An antibody Fv against a Bacteroidota thioredoxin family protein

How do you hold on to a surface that mixes charge with exposed hydrocarbon? On this thioredoxin family protein from Bacteroidota, the site includes a helix where charged and nonpolar side chains sit side by side, and a loop where proline lies close to acidic residues. A binder has to cover the greasy parts without stranding the charges away from water.

Here is the target: MNWLELNSESELSEIEKISFAHPVVVFKHSTRCPVSVFAKKTFEREWKMPQDEFPVYLLDLLSFRSVSNAVAEKFNVIHQSPQLIVLQNGKVIYAESHEAISANDAAKAASATVS

And here is the starting Fv: VH: QVQLTESGPGLVAPSQSLSITCTVSGFSLTEYAVHWVRQPPGKGLEWLVVILASGNTRYNSALKSRLSISKDNSKSQVFLKMNSLQTDDTAMYYCARLFLDSYWGQGTTLTVSS VL: DIELTQSPATLSVTPGDSVSLSCRASQSINHALHWYQQKSHESPRLLIKYADTRESGIPSRFSGSGSGTDFTLSINSVETEDFGMYFCQQIKSRTRTFGGGTKLEIK

This is the structural model for those sequences.
Amino acid sequence: MNWLELNSESELSEIEKISFAHPVVVFKHSTRCPVSVFAKKTFEREWKMPQDEFPVYLLDLLSFRSVSNAVAEKFNVIHQSPQLIVLQNGKVIYAESHEAISANDAAKAASATVS
Amino acid sequence: QVQLTESGPGLVAPSQSLSITCTVSGFSLTEYAVHWVRQPPGKGLEWLVVILASGNTRYNSALKSRLSISKDNSKSQVFLKMNSLQTDDTAMYYCARLFLDSYWGQGTTLTVSS
Amino acid sequence: DIELTQSPATLSVTPGDSVSLSCRASQSINHALHWYQQKSHESPRLLIKYADTRESGIPSRFSGSGSGTDFTLSINSVETEDFGMYFCQQIKSRTRTFGGGTKLEIK
């Protein structure tokens, strides 16, 4: 897994633009929460989509809380931790949290929109 | 540091087949697609083909019947083949990584001449 | 395939002039357009990503605008090193189609 790091609010405008060409994944996690650590490891094991088609961003909620708030505001999604979001054309097409996070379901949502 | 390097035969007779190799370093072919683009002398850029990290391929529809692409992930090599060469296939051939960033090789010249 | 039409084919200008290069897509590609510069005997160089975002190290005299089907590359106060070819590229699809190019040359 080659995670792109989401560390600044300025990156959100670029991520929105990228989402018009490629579906974009944002994974919010807490490095000190066992649920988040387990969810991230499960996602890494099960995510089989090519990184050249689906950029995957990792957002550390403990270090970048303001960025996490900006994601919720910009994309009109209620914050959860851990949370997996898939963006396409500037809109959320998949959002799940905690044990409901499914790499397979996220991949299906992303694949349905790719031409 | 990301690098792509093309190698090919230079001069080929008409009707023969072209084989060009792209050798990459600084990234994995299991994570990034590689594209082929050509440029005839004094003319514009023509996108040819992509091989995705998955191994899936997409071809320029006008050239699809003559093109094939493959790769060897362990050797970091991508192989372009073009059949039934004609003189208007004379061009500079580039391999490139064209995702969020853009990285190009220096190109290799193919001349198709009898 | 998505077609890109660049105009004009050639721009002849004096250093210090400001210019605009046009790229038109055959269908909407939203913001999925890149601009490249190519100087003689060199590989293409990425200038502008996603219609309007300058690549790292690109001088601020280069800017991009547009979305959908109509896109513009602007060069304020052309410098002697700016002469060469300019290409647009769509990245909406995996096929990465290029425009035919605009040659920027000294008047």
């Amino acid at each position: 897994m080659n995670w792109l790091e989401l560390n600044s609010e300025s990156e959100l405008s670029e991520i929105e633009k990228i989402s018009f060409a490629h579906p974009v994944v944002v994974f919010k996690h807490s490095t000190r929460c066992p649920v988040s650590v387990f969810a991230k490891k499960t996602f890494e094991r099960e995510w089989k989509m090519p990184q050249d088609e689906f950029p995957v961003y990792l957002l550390d909620l403990l270090s970048f809380r303001s960025v996490s708030n900006a994601v919720a505001e910009k994309f009109n999604v209620i914050h959860q931790s851990p949370q997996l979001i898939v963006l396409q054309n500037g809109k959320v097409i998949y959002a799940e949290s905690h044990e409901a996070i499914s790499a397979n379901d996220a991949a299906k949502a992303a694949s349905a929109t790719v031409s | 540091q990301v690098q792509l390097t093309e190698s090919g035969p230079g001069l080929v007779a008409p009707s023969q087949s072209l084989s060009i190799t792209c050798t990459v370093s600084g990234f994995s072919l299991t994570e990034y697609a590689v594209h082929w683009v050509r440029q005839p002398p004094g003319k514009g850029l023509e996108w040819l083909v992509v091989i995705l990290a998955s191994g899936n391929t997409r071809y320029n529809s006008a050239l699809k019947s003559r093109l094939s692409i493959s790769k060897d992930n362990s050797k970091s090599q991508v192989f372009l083949k073009m059949n039934s060469l004609q003189t208007d296939d004379t061009a500079m051939y580039y391999c490139a990584r064209l995702f969020l960033d853009s990285y190009w090789g220096q190109g290799t010249t193919l001349t198709v001449s009898s | 395939d998505i077609e890109l039409t660049q105009s004009p084919a050639t721009l002849s200008v004096t250093p210090g002039d400001s210019v605009s290069l046009s790229c038109r897509a055959s269908q909407s590609i939203n913001h999925a357009l890149h601009w490249y510069q190519q100087k003689s005997h060199e590989s293409p160089r990425l200038l502008i990503k996603y219609a309007d975002t300058r690549e790292s190290g690109i001088p601020s005299r280069f800017s991009g605008s547009g979305s959908g089907t109509d896109f513009t590359l602007s060069i304020n106060s052309v410098e002697t090193e700016d002469f060469g070819m300019y290409f647009c590229q769509q990245i909406k699809s995996r096929t990465r189609t290029f425009g035919g190019g605009t040659k920027l040359e000294i008047k």

Every structure and every verdict on binding comes from computation, not measurement. HC and LC mark the binder's heavy and light chains, each numbered sequentially, and residues without either label are the target's.

At the outset, the light chain lies along the helix, with LC K49 and LC D52 forming salt bridges to E14 and K17. The heavy chain hydrogen-bonds to the loop at D52. A script chooses the replacements, applying each to the best design so far, which we call the working design.

Design 1. We begin with LC A32->V in CDR-L1, where the alanine rests against A21. Against the starting Fv, this variant wins on predicted affinity. The valine only grazes K17, F20 and A21, but contacts appear elsewhere: HC L100 with L4, LC H31 with K17, and LC Y50 with E14. The branched side chain may help by settling the surrounding loops. We carry it forward.

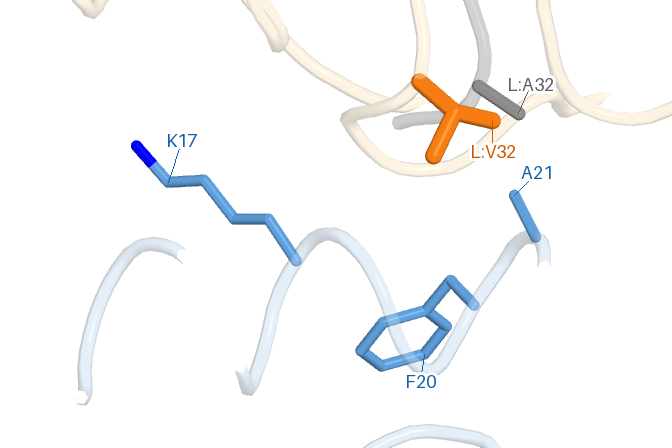
LC A32->V beside target K17, F20 and A21, with the old side chain gray, the new one orange and the target's residues blue. Throughout, dashed lines are the polar contacts of just the one model drawn; the text goes by what most predictions agree on, which may be fewer bonds.

Design 2. Now take LC V32->E + LC R94->F. The valine skims the helix, and the CDR-L3 arginine forms a salt bridge with E53. Introduce the pair and what you get is a decline in predicted binding. The glutamate meets A21 and the phenylalanine meets H22, while the salt bridge goes and LC N30 leaves F20. Either an acid on a nonpolar patch or the lost charge pair could be responsible.

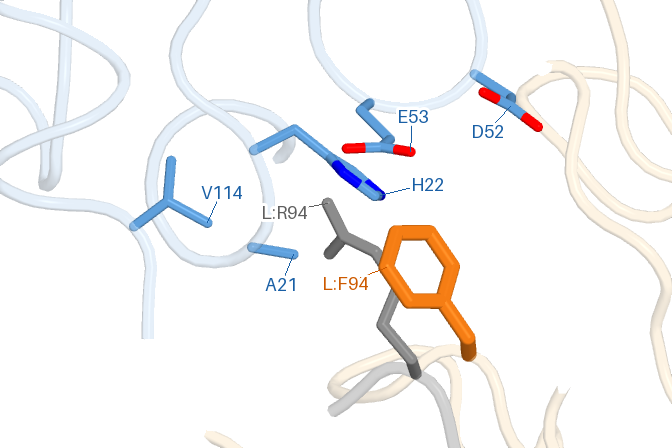
LC R94->F with target A21, H22, D52, E53 and V114.

Design 3. HC F99->L replaces a CDR-H3 ring that lies against H22, Q51, D52 and P55. Judged against the working design, it confers diminished binding in the model. Leucine keeps H22 and D52 but misses Q51 and P55. HC A53 gains P50 and HC S54 hydrogen-bonds to E53, but LC R94 loses its salt bridge. A broad, flat ring probably fills this space better.

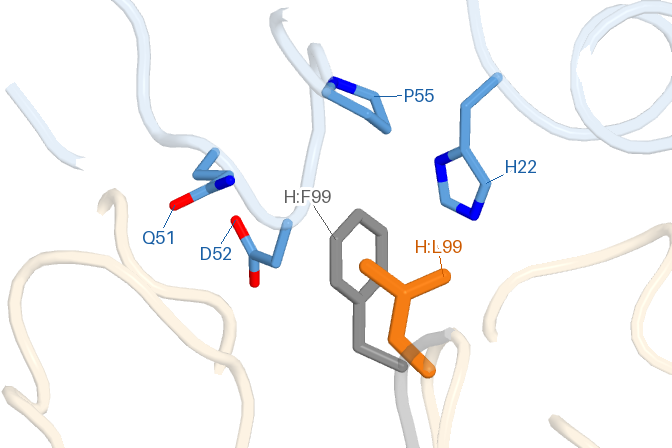
HC F99->L with target H22, Q51, D52 and P55.

Design 4. LC N30->I changes a CDR-L1 asparagine that touches F20. The variant ties with the working design on predicted affinity. Isoleucine also touches F20; LC H31 gains a hydrogen bond to the K17 backbone, and LC Y50 lets go of E14. Extra hydrophobicity alone seems to buy little, so the asparagine stays.

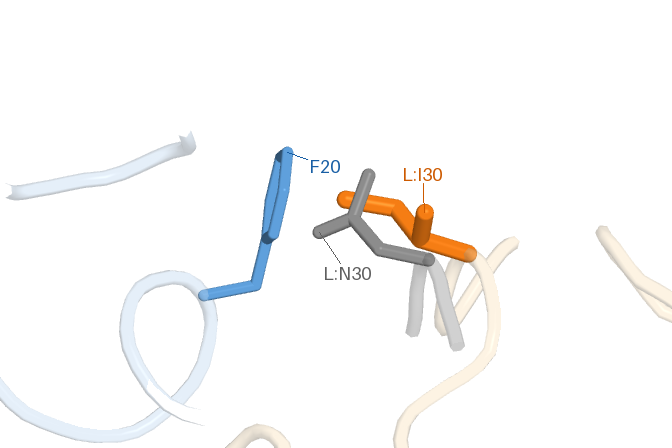
LC N30->I beside target F20.

Design 5. Next comes HC S54->L + LC H31->Q. The CDR-H2 serine hardly reaches E53, and the CDR-L1 histidine leans on K17. Make both replacements and you get an improvement in computed binding. The leucine now lies against P50, as does HC A53, while the glutamine only brushes K17. Covering the proline's nonpolar ring is a plausible reason, though neither replacement is tried alone. Both join the working design.

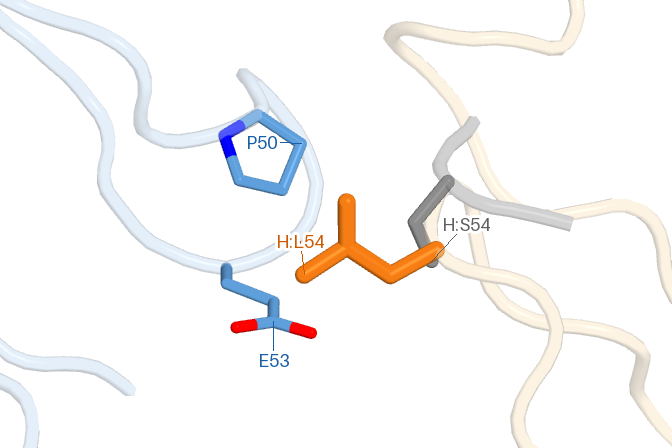
HC S54->L with target P50 and E53.

Design 6. HC E31->G removes a CDR-H1 side chain at a position that hydrogen-bonds to N2 and, backbone to backbone, to Q51 and D52. It confers no change in predicted binding. The N2 bond disappears, the backbone bonds survive, and HC Y32 gains contact with D52. The main chain appears to do the work here. We keep the glutamate.

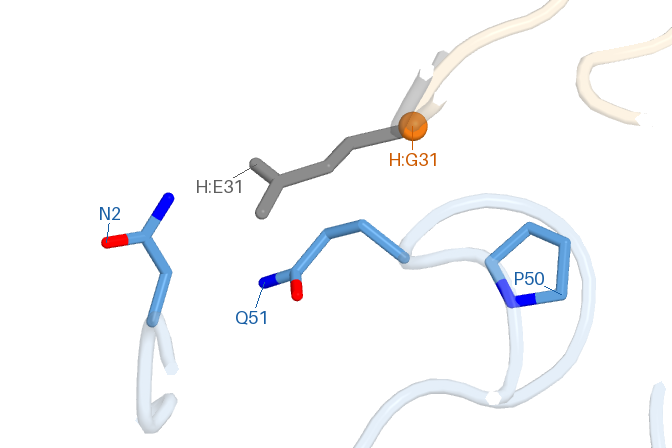
HC E31->G with target N2, P50 and Q51.

Design 7. In HC L100->F + LC R94->L, we change the CDR-H3 leucine that touches I18 and the arginine paired with E53. This variant loses heavily to the working design on predicted affinity. The model cannot place it reliably, so we have no new contacts to read. Crowding by the ring and loss of the positive charge are both possible causes.

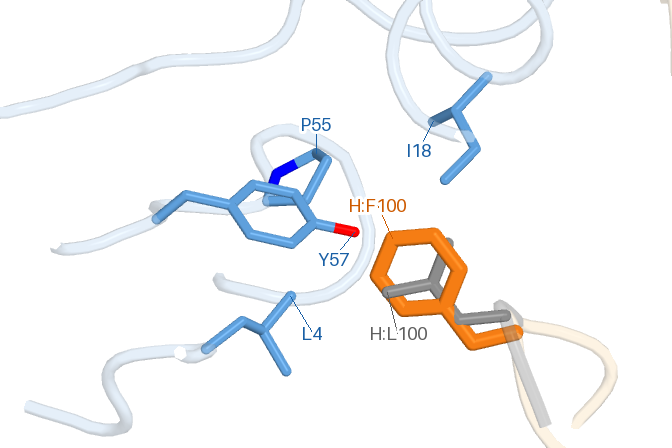
HC L100->F with target L4, I18, P55 and Y57.

Design 8. HC L98->D alters a CDR-H3 residue with no lasting contact to the target. Introduce it and what you get is better predicted binding. The aspartate makes no lasting contact either. LC R94 gains a hydrogen bond to the D52 backbone, while HC L100 loses I18 and LC V32 loses F20. These contacts do not readily explain the gain, which may come from a change in loop shape. The aspartate is carried forward.

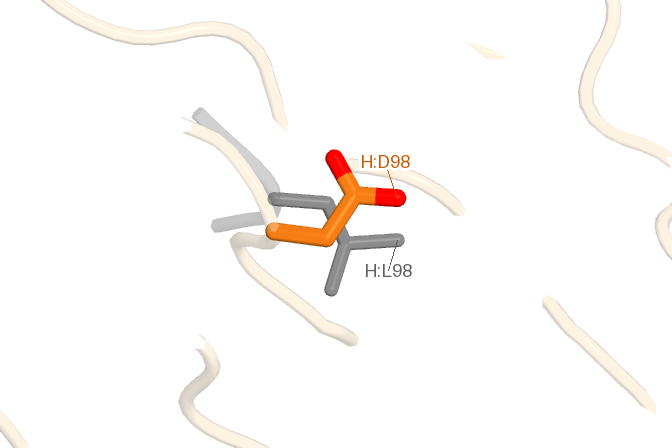
HC L98->D, with no target residue close enough to be drawn.

Design 9. Consider HC A33->H + HC A53->Y, in CDR-H1 and CDR-H2. Both alanines hydrogen-bond to D52 through their backbones, and HC A53 also touches P50. Judged against the working design, the pair confers greatly diminished binding in the model. No dependable bound arrangement emerges. Backbone bonds need a close approach, which either ring, or both, may block.

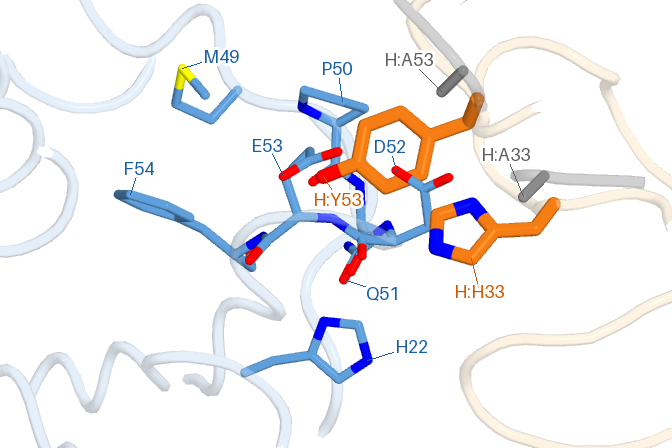
HC A33->H + HC A53->Y, laid onto the earlier design's pose, with target H22 and M49 through F54.

Design 10. HC F99->Y adds a hydroxyl to the ring that now contacts I18, H22, Q51, D52 and P55. Against the working design, it loses on computed affinity. Tyrosine retains H22, D52 and P55 but gives up I18 and Q51, and LC R94 loses its bond to the D52 backbone. Together with the leucine result, this suggests a fit that needs phenylalanine's particular shape.

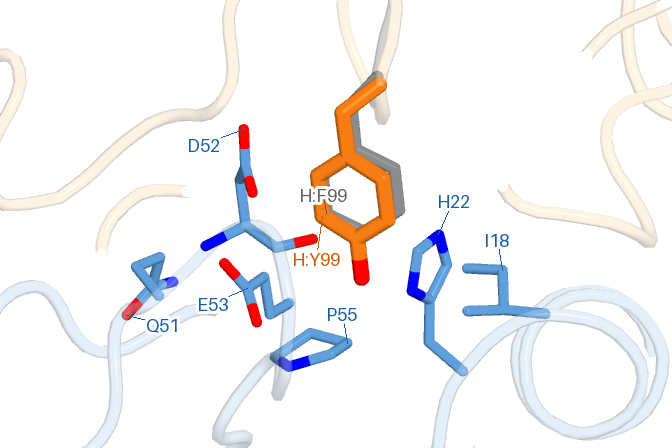
HC F99->Y with target I18, H22, Q51, D52, E53 and P55.

Design 11. LC T53->I changes a CDR-L2 threonine at the fringe of E14 and K17. Put it in and you get no shift in predicted binding. Isoleucine settles against E14 and LC V32 regains F20, but LC R94 loses its bond to the D52 backbone. The changes may simply offset one another, and the threonine remains.

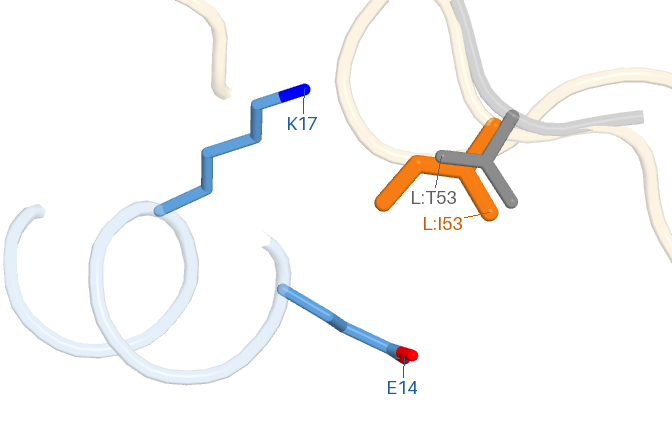
LC T53->I with target E14 and K17.

Design 12. HC F99->H + LC V32->Y changes both the ring lying between I18 and the D52 loop, and the valine grazing K17, F20 and A21. The pair confers far weaker predicted binding than the working design. The complex is too uncertain to inspect. Histidine is smaller and more polar than phenylalanine, and tyrosine may be too large beside the helix, but we cannot divide the blame.

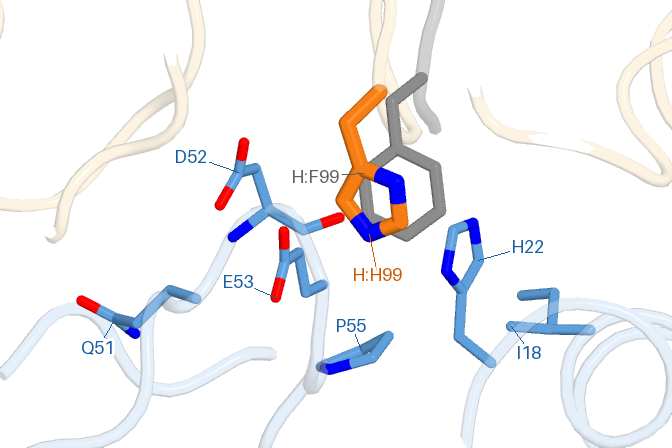
HC F99->H with target I18, H22, Q51, D52, E53 and P55.

Design 13. LC Y50->F takes the hydroxyl off a CDR-L2 tyrosine that lies along E14, K17 and I18 and makes a backbone hydrogen bond with K17. This variant ties on predicted affinity. Phenylalanine preserves all those contacts, so the hydroxyl looks dispensable. Elsewhere, HC Y32 gains D52, while HC A53, HC F99 and HC L100 lose their holds on D52, Q51 and L4 respectively. We keep the tyrosine.

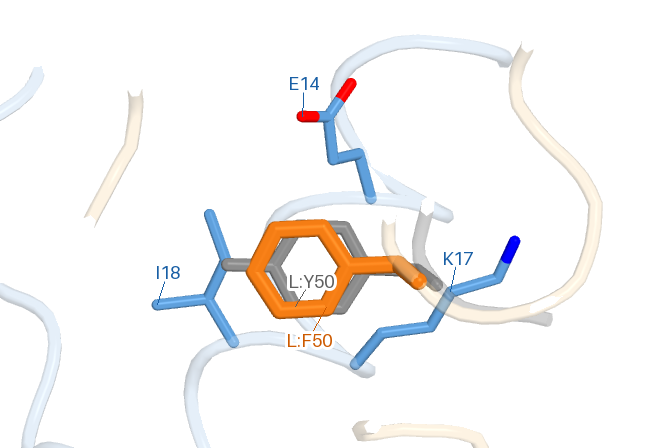
LC Y50->F with target E14, K17 and I18.

Design 14. Now we try HC E31->Q + LC R94->K. The glutamate bonds to the backbone of Q51 and D52; the arginine hydrogen-bonds to H22 and the D52 backbone and pairs with E53. Introduce both and computed binding stays about level. Glutamine keeps the backbone bonds, lysine only just reaches E53, and HC A53 loses its bond to D52. The arginine's network may be dispensable while a positive charge remains, although the glutamine could mask a cost. Neither is adopted here.

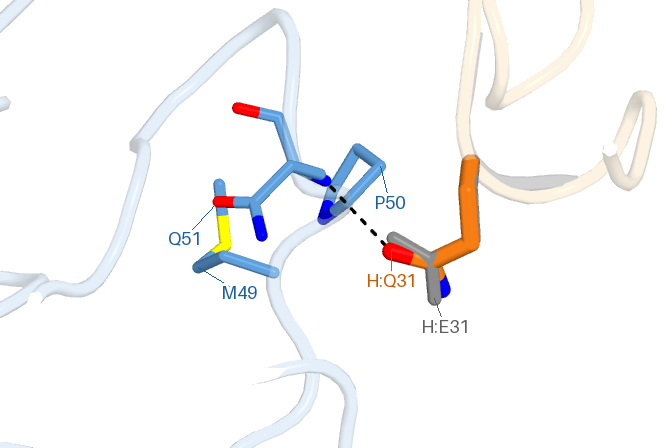
HC E31->Q with target M49, P50 and Q51.

Design 15. HC E31->Q + LC N30->Y changes that same backbone-bonded glutamate and the asparagine touching F20. Judged against the working design, the pair confers improved binding in the model. Glutamine keeps its bonds and adds contact with P50, tyrosine lies against F20, and LC K92 now presses on F20 too. An aromatic partner may suit F20 where isoleucine added little, and a neutral amide may suit the acidic loop. Neither is tested alone, and both are kept.

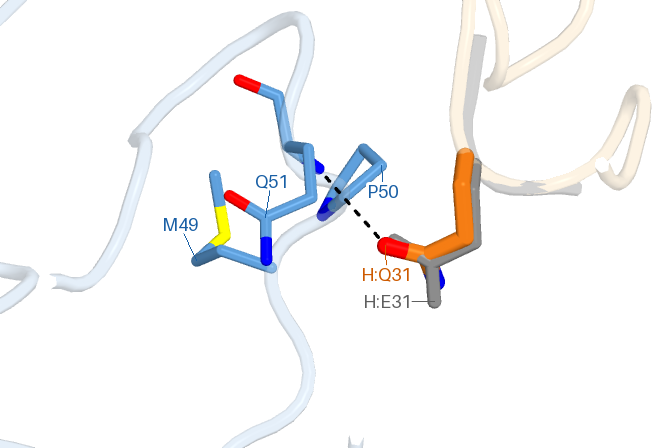
HC E31->Q with target M49, P50 and Q51.

Design 15 is the best overall, with a confidently modelled interface and far better predicted binding than the start. It carries HC E31->Q + HC S54->L + HC L98->D + LC N30->Y + LC H31->Q + LC A32->V.

Its sequence is: VH: QVQLTESGPGLVAPSQSLSITCTVSGFSLTQYAVHWVRQPPGKGLEWLVVILALGNTRYNSALKSRLSISKDNSKSQVFLKMNSLQTDDTAMYYCARDFLDSYWGQGTTLTVSS VL: DIELTQSPATLSVTPGDSVSLSCRASQSIYQVLHWYQQKSHESPRLLIKYADTRESGIPSRFSGSGSGTDFTLSINSVETEDFGMYFCQQIKSRTRTFGGGTKLEIK

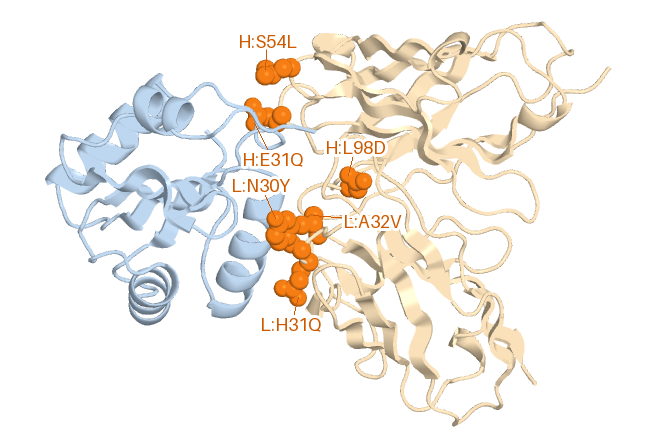
The whole final complex, with the target pale blue, the binder pale orange and the side chains that differ from the start as orange spheres.

So what does this target want? At the loop, the predictions favor phenylalanine at HC 99, spanning I18, H22, Q51, D52 and P55, and close backbone bonding from HC 31, 33 and 53. They favor leucine at HC 54 over P50 and glutamine at HC 31, though each improved only alongside another replacement. Away from direct contact, they prefer aspartate to leucine at HC 98.

Along the helix, they favor valine at LC 32, either tyrosine or phenylalanine at LC 50, and, more tentatively, tyrosine at LC 30 against F20. The best design also keeps the salt bridges from LC K49 to E14, LC D52 to K17 and LC R94 to E53, though none is tested in isolation.

The predictions argue against leucine or tyrosine at HC 99. On the weaker evidence of paired replacements, they also discourage histidine there, rings at HC 33, 53 and 100, glutamate or tyrosine at LC 32, and giving up the positive charge at LC 94.